# Nanobody substitutions against a Cohnella rhizosphaerae activator domain protein

The target was a bacterial transcriptional activator domain-containing protein from Cohnella rhizosphaerae.

Target sequence: MDATWCIDKRERLLVLYLDRSRQYCRYLLKQGDEDGAERKLVELLRRYPLDEGFHELMLGLLERRGDRTGFIQHYHRLSDILEQEFGLQPGDGVKQLYERVLNAGKASG

Starting nanobody (numbered sequentially, like the target): DVQLQESGGGLVQAGGSLRLSCAASGSLRVFSITGWWRQAPGKEREFVARISSGGSTTLADSVKGRFTISIDSAENTLALQMNRLKPEDTAVYYCFAISSTAYWGQGTQVTVSS

Co-folded model of the target and the binder:
């Protein structure tokens, strides 16, 4: 085996790890294990702070809990990072979720 | 250590089409966000389009209905199909990819003549 083969295999394993991590978080949420999902998402977001898929899962969990304040704070933290570092807005899926939370009810602040 | 290289730029008449490609030295599937920016002379950079690792796309309002973004997994390339080009689309187009950090290409010139 040469070094090129080992590097290619490492990249394939990383792709698989990211895919399986998203699947695992969705599984935990489906089973009602919100605390487990949150712990895993916090760990994943520490390592992959720009992954919108993990952020979308975290935002969905906060919405499900009715934690409107935590949802809004998390969304703005993501939006600020994307804007300040890359000049990007959050993706349409994340923005639509934010709009849904704002429209679904009043927040005290 | 990822390198990005754009291709497919050039001169085209208004109403024409171009397809930009961005080749990556590593798998594009490891990035949470890949996409295109553009910058015209004397203007600020402008977001054009992005695609997430899950396949969700977002395009700037100025190009919706005219541009399409996609990833070709078999070729490991990010593509921007640009149709019905206008002179205001003239710019250097930059490919980008984001994971734990950001990677940028060197840019490819697109010039749309009237």
């Amino acid at each position: 085996m040469d070094a090129t083969w080992c590097i290619d295999k490492r990249e394939r394993l990383l792709v698989l790890y990211l895919d399986r991590s998203r699947q695992y978080c969705r599984y935990l949420l489906k089973q009602g294990d919100e605390d487990g999902a949150e712990r895993k998402l916090v760990e994943l977001l520490r390592r992959y702070p720009l992954d919108e898929g993990f952020h979308e899962l975290m935002l969905g969990l906060l919405e499900r809990r009715g934690d409107r304040t935590g949802f809004i704070q998390h969304y703005h933290r993501l939006s600020d990072i994307l804007e300040q570092e890359f000049g990007l807005q959050p993706g349409d899926g994340v923005k639509q979720l934010y709009e849904r939370v704002l429209n679904a009810g009043k927040a005290s602040g | 250590d990822v390198q990005l290289q754009e291709s497919g730029g050039g001169l085209v008449q208004a109403g024409g089409s171009l397809r930009l490609s961005c080749a990556a030295s590593g798998s594009l599937r490891v990035f949470s966000i890949t996409g295109w920016w553009r910058q015209a002379p004397g203007k600020e950079r402008e977001f054009v389009a992005r695609i997430s690792s899950g396949g969700s796309t977002t395009l700037a309002d100025s190009v919706k209905g005219r541009f399409t973004i996609s990833i070709d997994s078999a070729e490991n390339t990010l593509a921007l199909q640009m149709n019905r080009l206008k002179p205001e689309d003239t710019a250097v187009y930059y490919c980008f990819a984001i994971s734990s950090t950001a990677y940028w290409g060197q840019g490819t010139q697109v010039t749309v003549s009237s």

All structures and binding changes here were computed predictions, not laboratory measurements.

## Trial 1: S100G

The nanobody's Ser100, in CDR3, only grazed the target's Leu50. Glycine was predicted to be harmless, and the parent sequence stayed. Gly100 brushed the target's Phe86 instead, so the serine side chain probably contributed little.

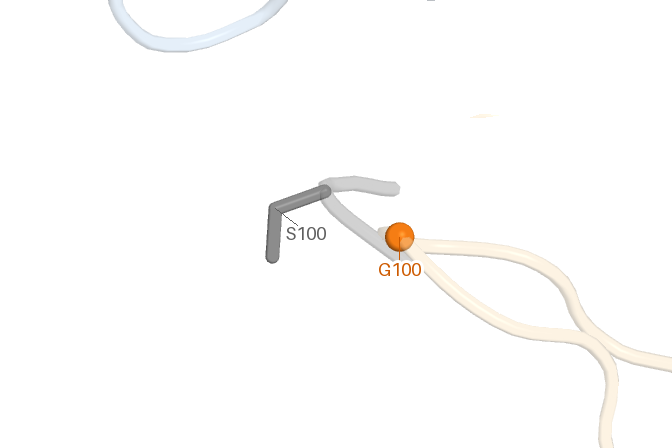
S100G, with no target residue near enough to draw; close-ups show old side chains gray, new ones orange and target residues blue. Throughout, dashed lines are the polar contacts of just the one model drawn; the discussion ignores those that don't recur across predictions.

## Trial 2: S32A

Ser32 in CDR1 hydrogen-bonded to the backbone of the target's Leu50 and lay against its Asp51. Predicted affinity increased with alanine, which was carried forward. Ala32 gave up the hydrogen bond and rested on Leu50, suggesting that a small nonpolar group suited this spot better than a hydroxyl.

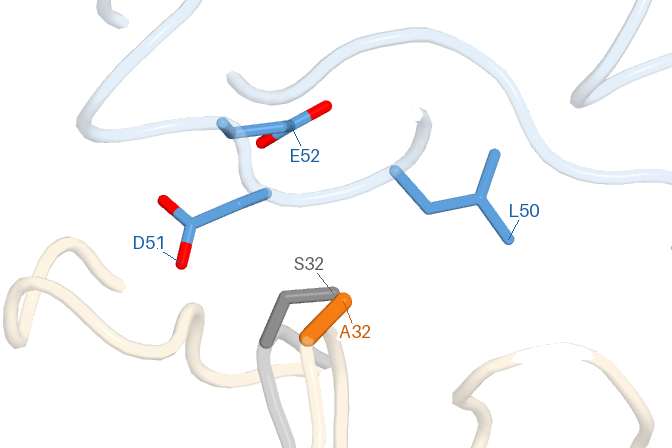
S32A with target Leu50, Asp51 and Glu52.

## Trial 3: I98A+S99Y

In CDR3, Ile98 leaned on the target's Phe86, while Ser99 hardly reached its Leu50. The pair ranked far worse and was discarded. No reliable binding arrangement emerged, and this trial could not separate the loss of isoleucine's bulk from the addition of a ring.

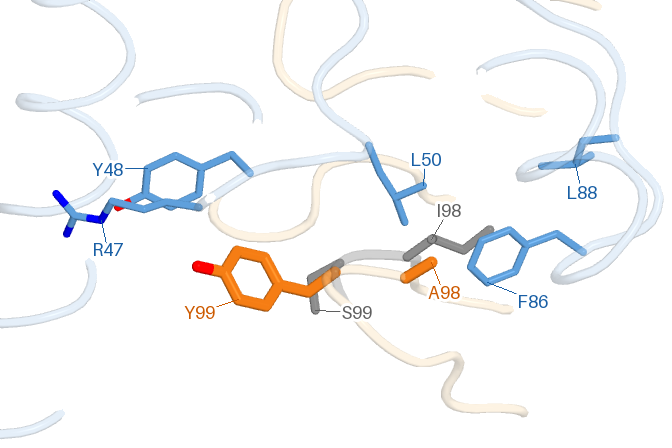
I98A+S99Y with target Arg47, Tyr48, Leu50, Phe86 and Leu88.

## Trial 4: T58Y

Thr58 in CDR2 touched the target's Asp92 and hydrogen-bonded to its backbone. The tyrosine variant was predicted to bind more tightly and became the parent sequence. Tyr58 hydrogen-bonded to the target's Gln89 and lay against both Gln89 and Lys95. The nanobody's Thr57 picked up a backbone hydrogen bond with target Asp92, and its Ser52 met target Glu52. The gain probably came from this broader CDR2 footprint.

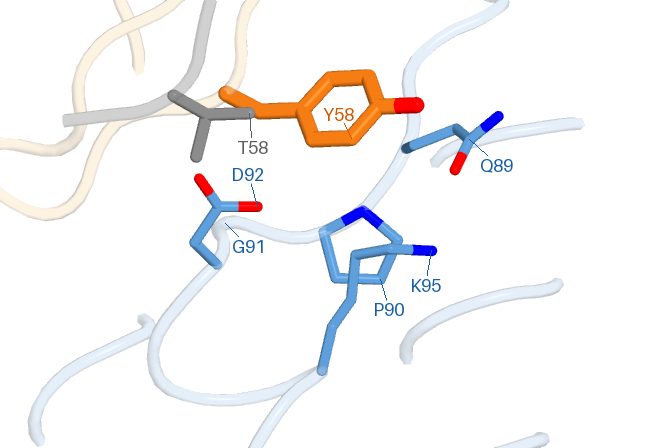
T58Y with target Gln89, Pro90, Gly91, Asp92 and Lys95.

## Trial 5: S53D+Y58F

Ser53 in CDR2 skimmed the target's Arg22 and Asp51, and Tyr58 held its Gln89 and Lys95. Predicted affinity was much lower, so neither substitution was kept. The complex could not be modelled with confidence. Repulsion between the new aspartate and target Asp51 was one possible cause, and loss of the tyrosine hydroxyl another.

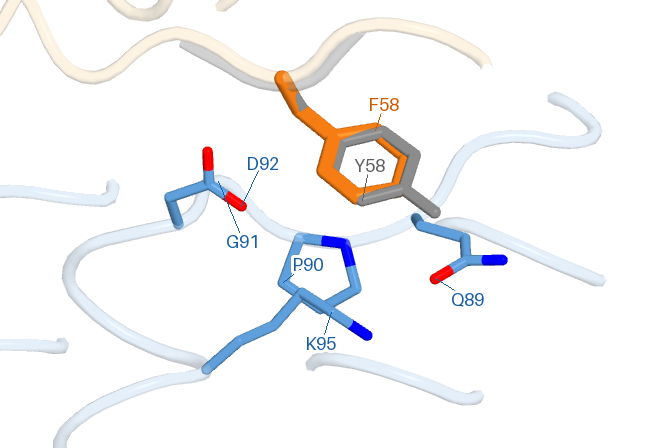
Y58F, laid onto the earlier design's pose, with target Gln89, Pro90, Gly91, Asp92 and Lys95.

## Trial 6: S99R

The nanobody's Ser99 had only a faint contact with the target's Leu50. Arginine was predicted to be helpful and joined the parent sequence. Arg99 merely brushed the target's Leu14 and Leu50, so its contacts in this model did not explain the gain.

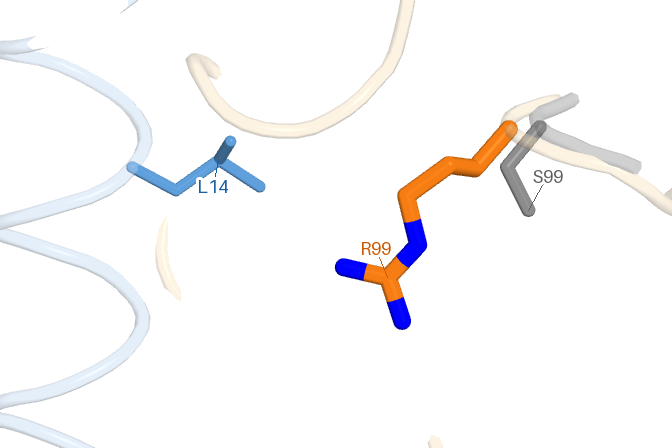
S99R with target Leu14.

## Trial 7: I98A

The nanobody's Ile98, seated against target Phe86, was now shortened on its own. This ranked far worse and was dropped. Ala98 still touched Phe86, but CDR2 contacts shifted: hydrogen bonds to the target's Asp92 and Gly93 disappeared, while others formed to its Asp51 and Glu56. Isoleucine's bulk probably helped position the whole nanobody, and its loss may have been enough to account for trial 3.

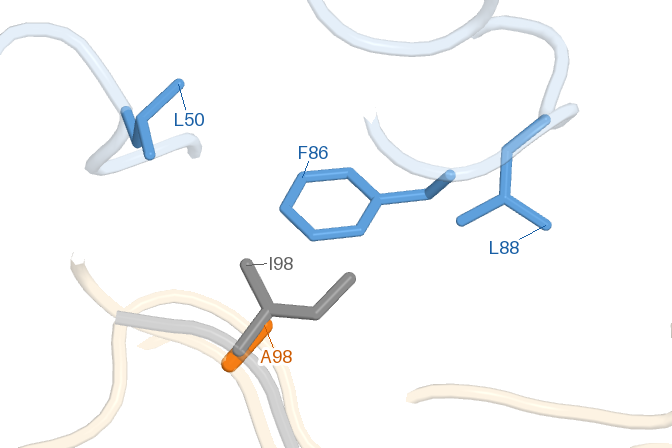
I98A with target Leu50, Phe86 and Leu88.

## Trial 8: R50N+T57K

Arg50 in CDR2 formed a salt bridge with the target's Glu52 and a hydrogen bond to its Gln89 backbone. Thr57 bonded backbone to backbone with target Asp92. Predicted affinity fell sharply, leaving the parent sequence in place. The docking became uncertain. Asparagine, short and neutral, could not replace the salt bridge, although lysine may have shared the blame.

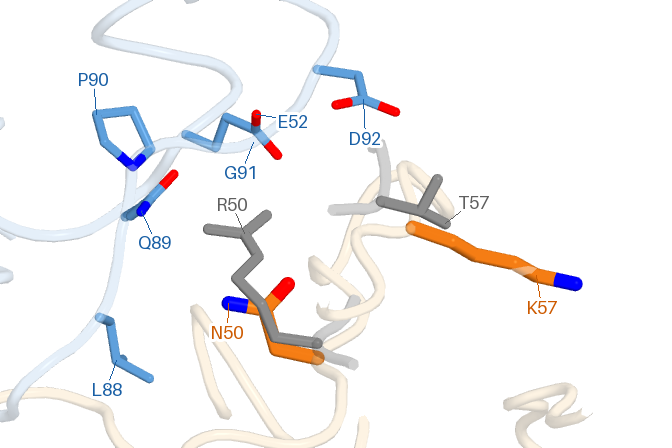
R50N+T57K with target Glu52, Leu88, Gln89, Pro90, Gly91 and Asp92.

## Trial 9: S53G

The nanobody's Ser53 sat just within reach of target Arg22 and Asp51. Glycine was predicted to be very harmful and was rejected. Gly53 still grazed Arg22, and the nanobody's Trp37 gained contact with target Gly87, but its Ser56 lost a hydrogen bond to target Gly93. These small changes hardly explained the drop; glycine may have loosened CDR2.

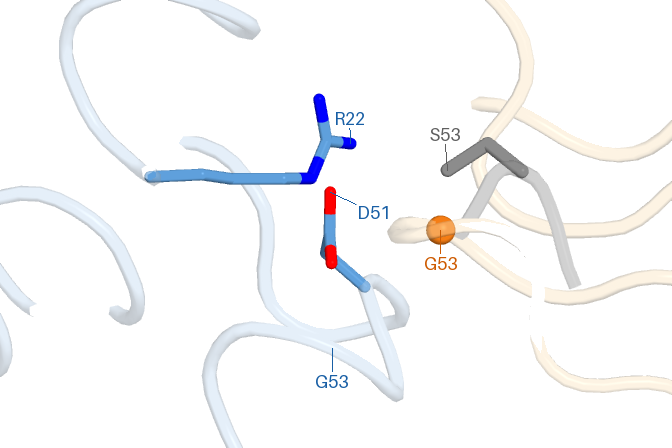
S53G with the target's Arg22, Asp51 and Gly53.

## Trial 10: R99M+A102F

In CDR3, Arg99 lightly touched the target's Leu14 and Leu50, and Ala102 rested against its Phe86. The variant was predicted to bind far more weakly and was set aside. It had no dependable placement on the target. Losing the charge or crowding Phe86 with a second ring could each have contributed.

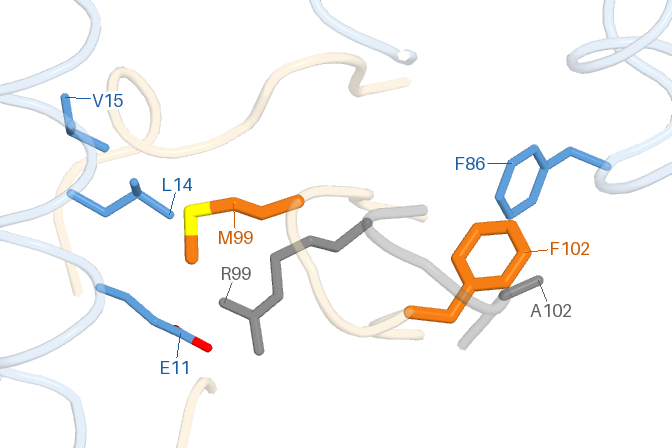
R99M+A102F with target Glu11, Leu14, Val15 and Phe86.

## Trial 11: R29K+F96H

Arg29 in CDR1 lay along the target's Val15, and Phe96 in CDR3 covered its Leu88. Together the substitutions ranked far worse, and the parent sequence stood. The nanobody adopted a different pose in which neither new residue kept a steady contact. Polar histidine may have been a poor partner for leucine, but its effect was not isolated.

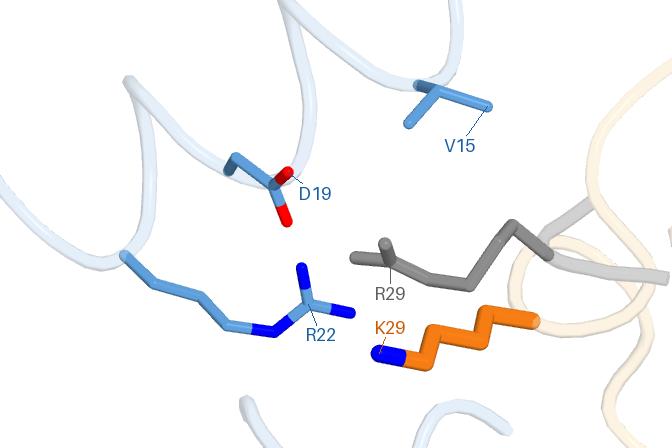
R29K with target Val15, Asp19 and Arg22.

## Trial 12: T57I+F96Y

The nanobody's Thr57 made its backbone bond with target Asp92, while Phe96 contacted target Leu88. A large decrease in predicted affinity ruled the pair out. With no trustworthy pose, the cause remained open: tyrosine may have buried a hydroxyl against leucine, or isoleucine may have disturbed CDR2.

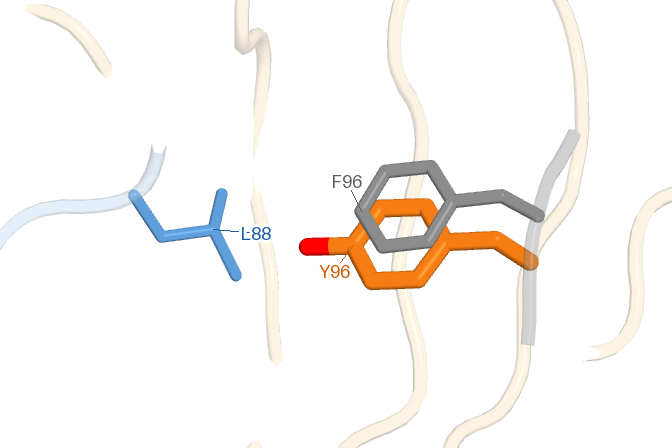
F96Y with target Leu88.

## Trial 13: Y58R

Tyr58 of the nanobody lay across target Gln89 and Lys95. Arginine left predicted affinity about the same, so tyrosine stayed. Arg58 kept both contacts, hydrogen-bonded to target Gln89 and the Pro90 backbone, and formed a salt bridge with Asp92. Its positive charge also came close to Lys95, which perhaps cancelled those gains.

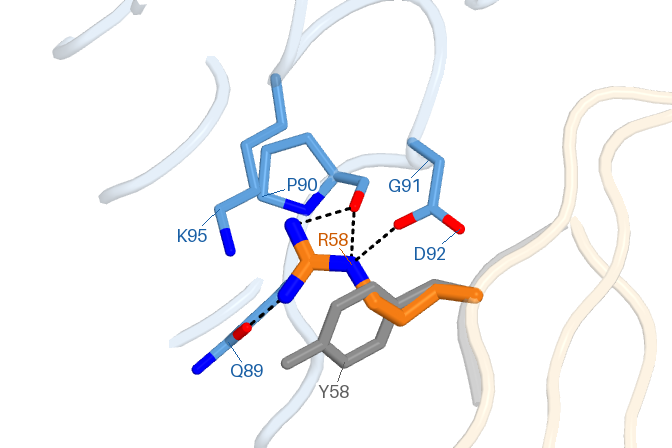
Y58R with target Gln89, Pro90, Gly91, Asp92 and Lys95.

## Trial 14: S52R

Ser52 in CDR2 nestled against the target's Glu52. Arginine ranked far worse and was not retained. No convincing complex was predicted. Despite the attractive charge pairing, there was probably too little room for such a long side chain, especially with the nanobody's Arg50 already engaging that glutamate.

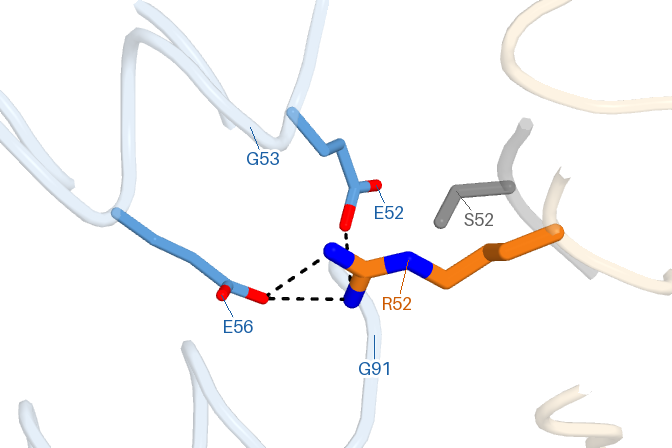
S52R with the target's Glu52, Gly53, Glu56 and Gly91.

## Trial 15: G26K+V30A

In CDR1, Gly26 scarcely touched the target's Glu11, and Val30 contacted its Glu11 and Leu14. Predicted affinity was higher, and both substitutions entered the parent sequence. Lys26 lay against Glu11, while Ala30 kept Leu14. The nanobody's framework Gln3 and Gln5 also reached target Trp5, and its Ile33 reached target Leu82. Lysine may have suited the acidic surface, and alanine may have allowed a closer approach, but neither was tested alone.

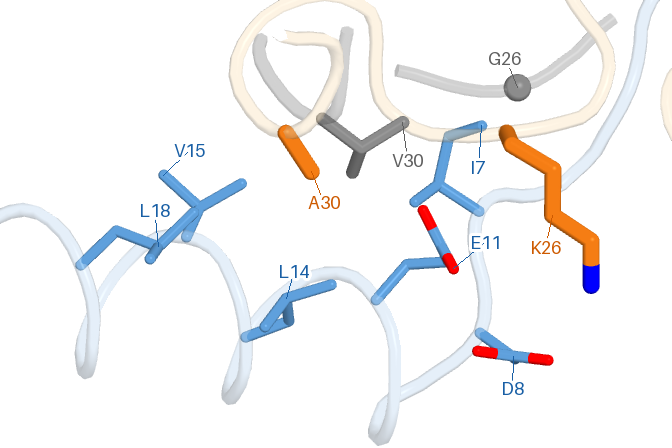
G26K+V30A with target Ile7, Asp8, Glu11, Leu14, Val15 and Leu18.

## Trial 16: R50Y

The nanobody's Arg50 paired with target Glu52 and bonded to the target's Gln89 backbone. Tyrosine was predicted to be harmful, so arginine remained. Tyr50 hydrogen-bonded to target Glu52 and the Gln89 and Gly91 backbones, and also touched Leu88, while the nanobody's Ile33 lost target Leu82. The added neutral contacts apparently could not make up for the salt bridge.

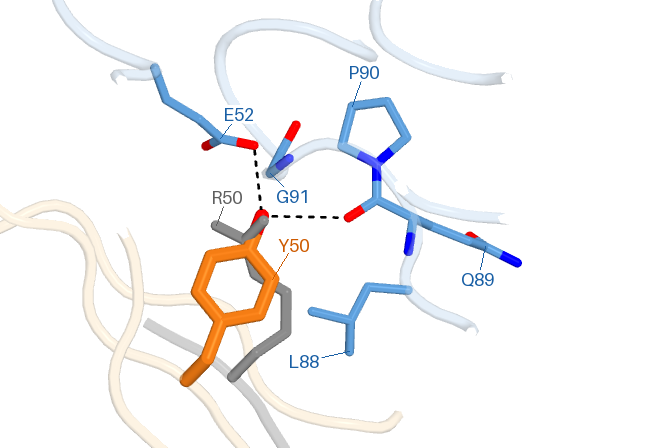
R50Y with target Glu52, Leu88, Gln89, Pro90 and Gly91.

## Trial 17: R29Y

By now the nanobody's Arg29 both touched target Val15 and formed a salt bridge with target Asp19. With tyrosine, predicted affinity decreased, and the substitution was dropped. Tyr29 kept only Val15, and the framework's Gln3, Gln5 and Ala23 came off target Trp5. The charge pair may have helped hold this edge of the interface down.

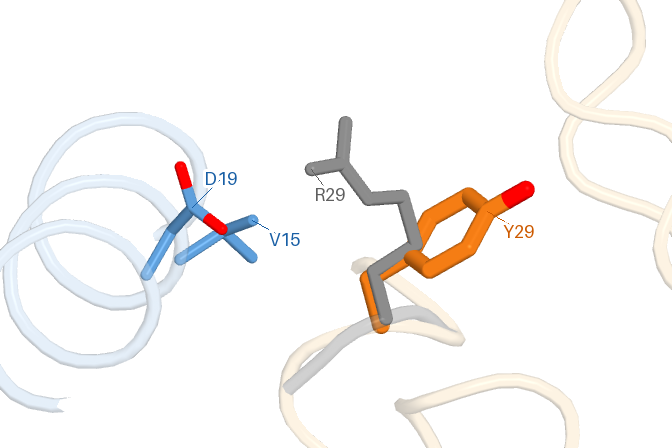
R29Y with target Val15 and Asp19.

## Trial 18: R29M+S56F

Arg29 engaged the target's Val15 and Asp19, while Ser56 in CDR2 hydrogen-bonded to the target backbone at Asp92 and Gly93. This variant was predicted to bind more weakly and was not adopted. Met29 retained only Val15, and Phe56 lay against target Glu52 and Glu56. Both substitutions traded polar bonds for nonpolar contact, so either could have been responsible.

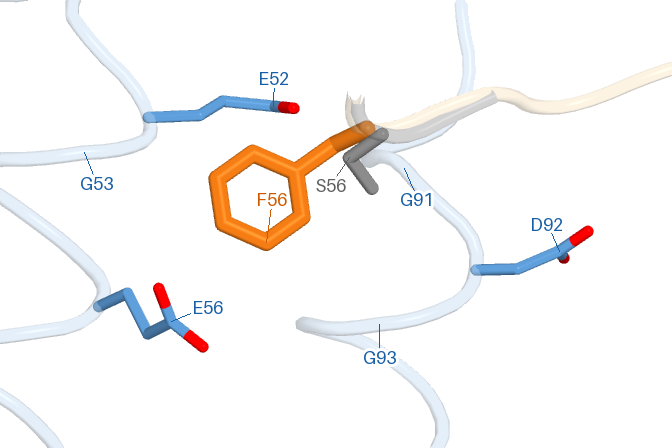
S56F with the target's Glu52, Gly53, Glu56, Gly91, Asp92 and Gly93.

## Trial 19: Y58D

The nanobody's Tyr58 again started against target Gln89 and Lys95. Aspartate ranked about the same, and the parent sequence was unchanged. Asp58 formed a salt bridge with Lys95. That perhaps offset losses elsewhere, including the nanobody's Arg50 bond to target Gln89 and its Trp37 contact with target Leu88.

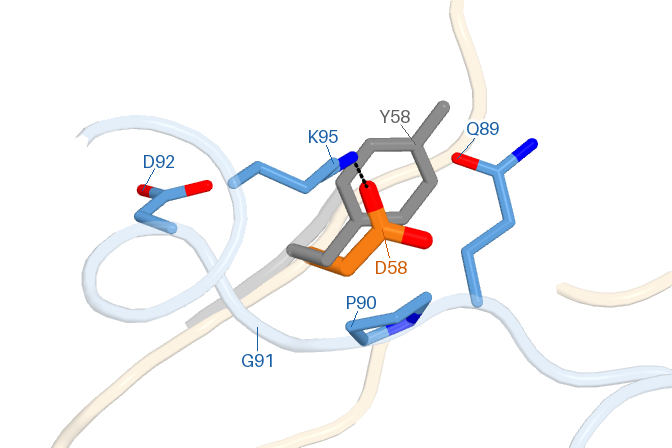
Y58D with target Gln89, Pro90, Gly91, Asp92 and Lys95.

## What the predictions favored for this target

The best design carried G26K+V30A+S32A+T58Y+S99R and ranked far better than the start, with a confidently predicted interface.

Final sequence: DVQLQESGGGLVQAGGSLRLSCAASKSLRAFAITGWWRQAPGKEREFVARISSGGSTYLADSVKGRFTISIDSAENTLALQMNRLKPEDTAVYYCFAIRSTAYWGQGTQVTVSS

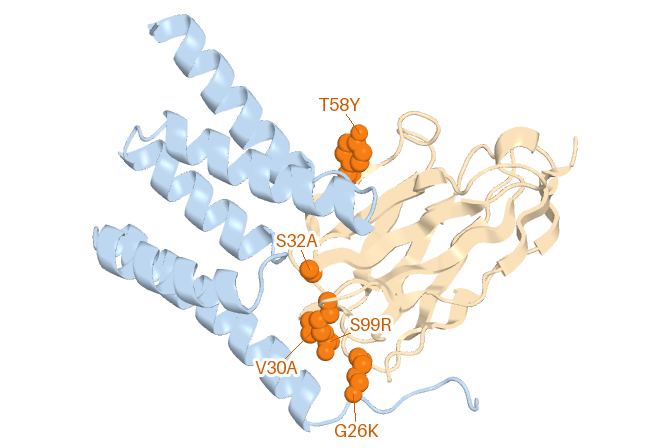
The final complex, with the target pale blue, the nanobody pale orange and side chains that differ from the start as orange spheres.

The predictions favored nonpolar cover for the target's Leu82, Phe86 and Leu88, supplied by the nanobody's Ile33, Trp37, Phe47, Phe96, Ile98 and Ala102. Ile98 needed its bulk, whereas small Ala30 and Ala32 sufficed against target Leu14 and Leu50.

Well-placed positive charges were also favored. In the final model, the nanobody's Arg50 paired with target Glu52, Arg29 with Asp19, and Arg99 with Glu11, which Lys26 also touched. CDR2 held the target's Asp92 and Gly93 backbone through Ser56 and Thr57. Position 58 was tolerant: tyrosine, arginine and aspartate all engaged target Lys95 and ranked comparably with their respective parent sequences.

The predictions argued against trimming the nanobody's Ile98, replacing Arg29 or Arg50 with tyrosine, and putting arginine at 52 or glycine at 53. More polar rings at 96 and a bulky residue at 102 also looked risky, though they were only tried alongside other substitutions.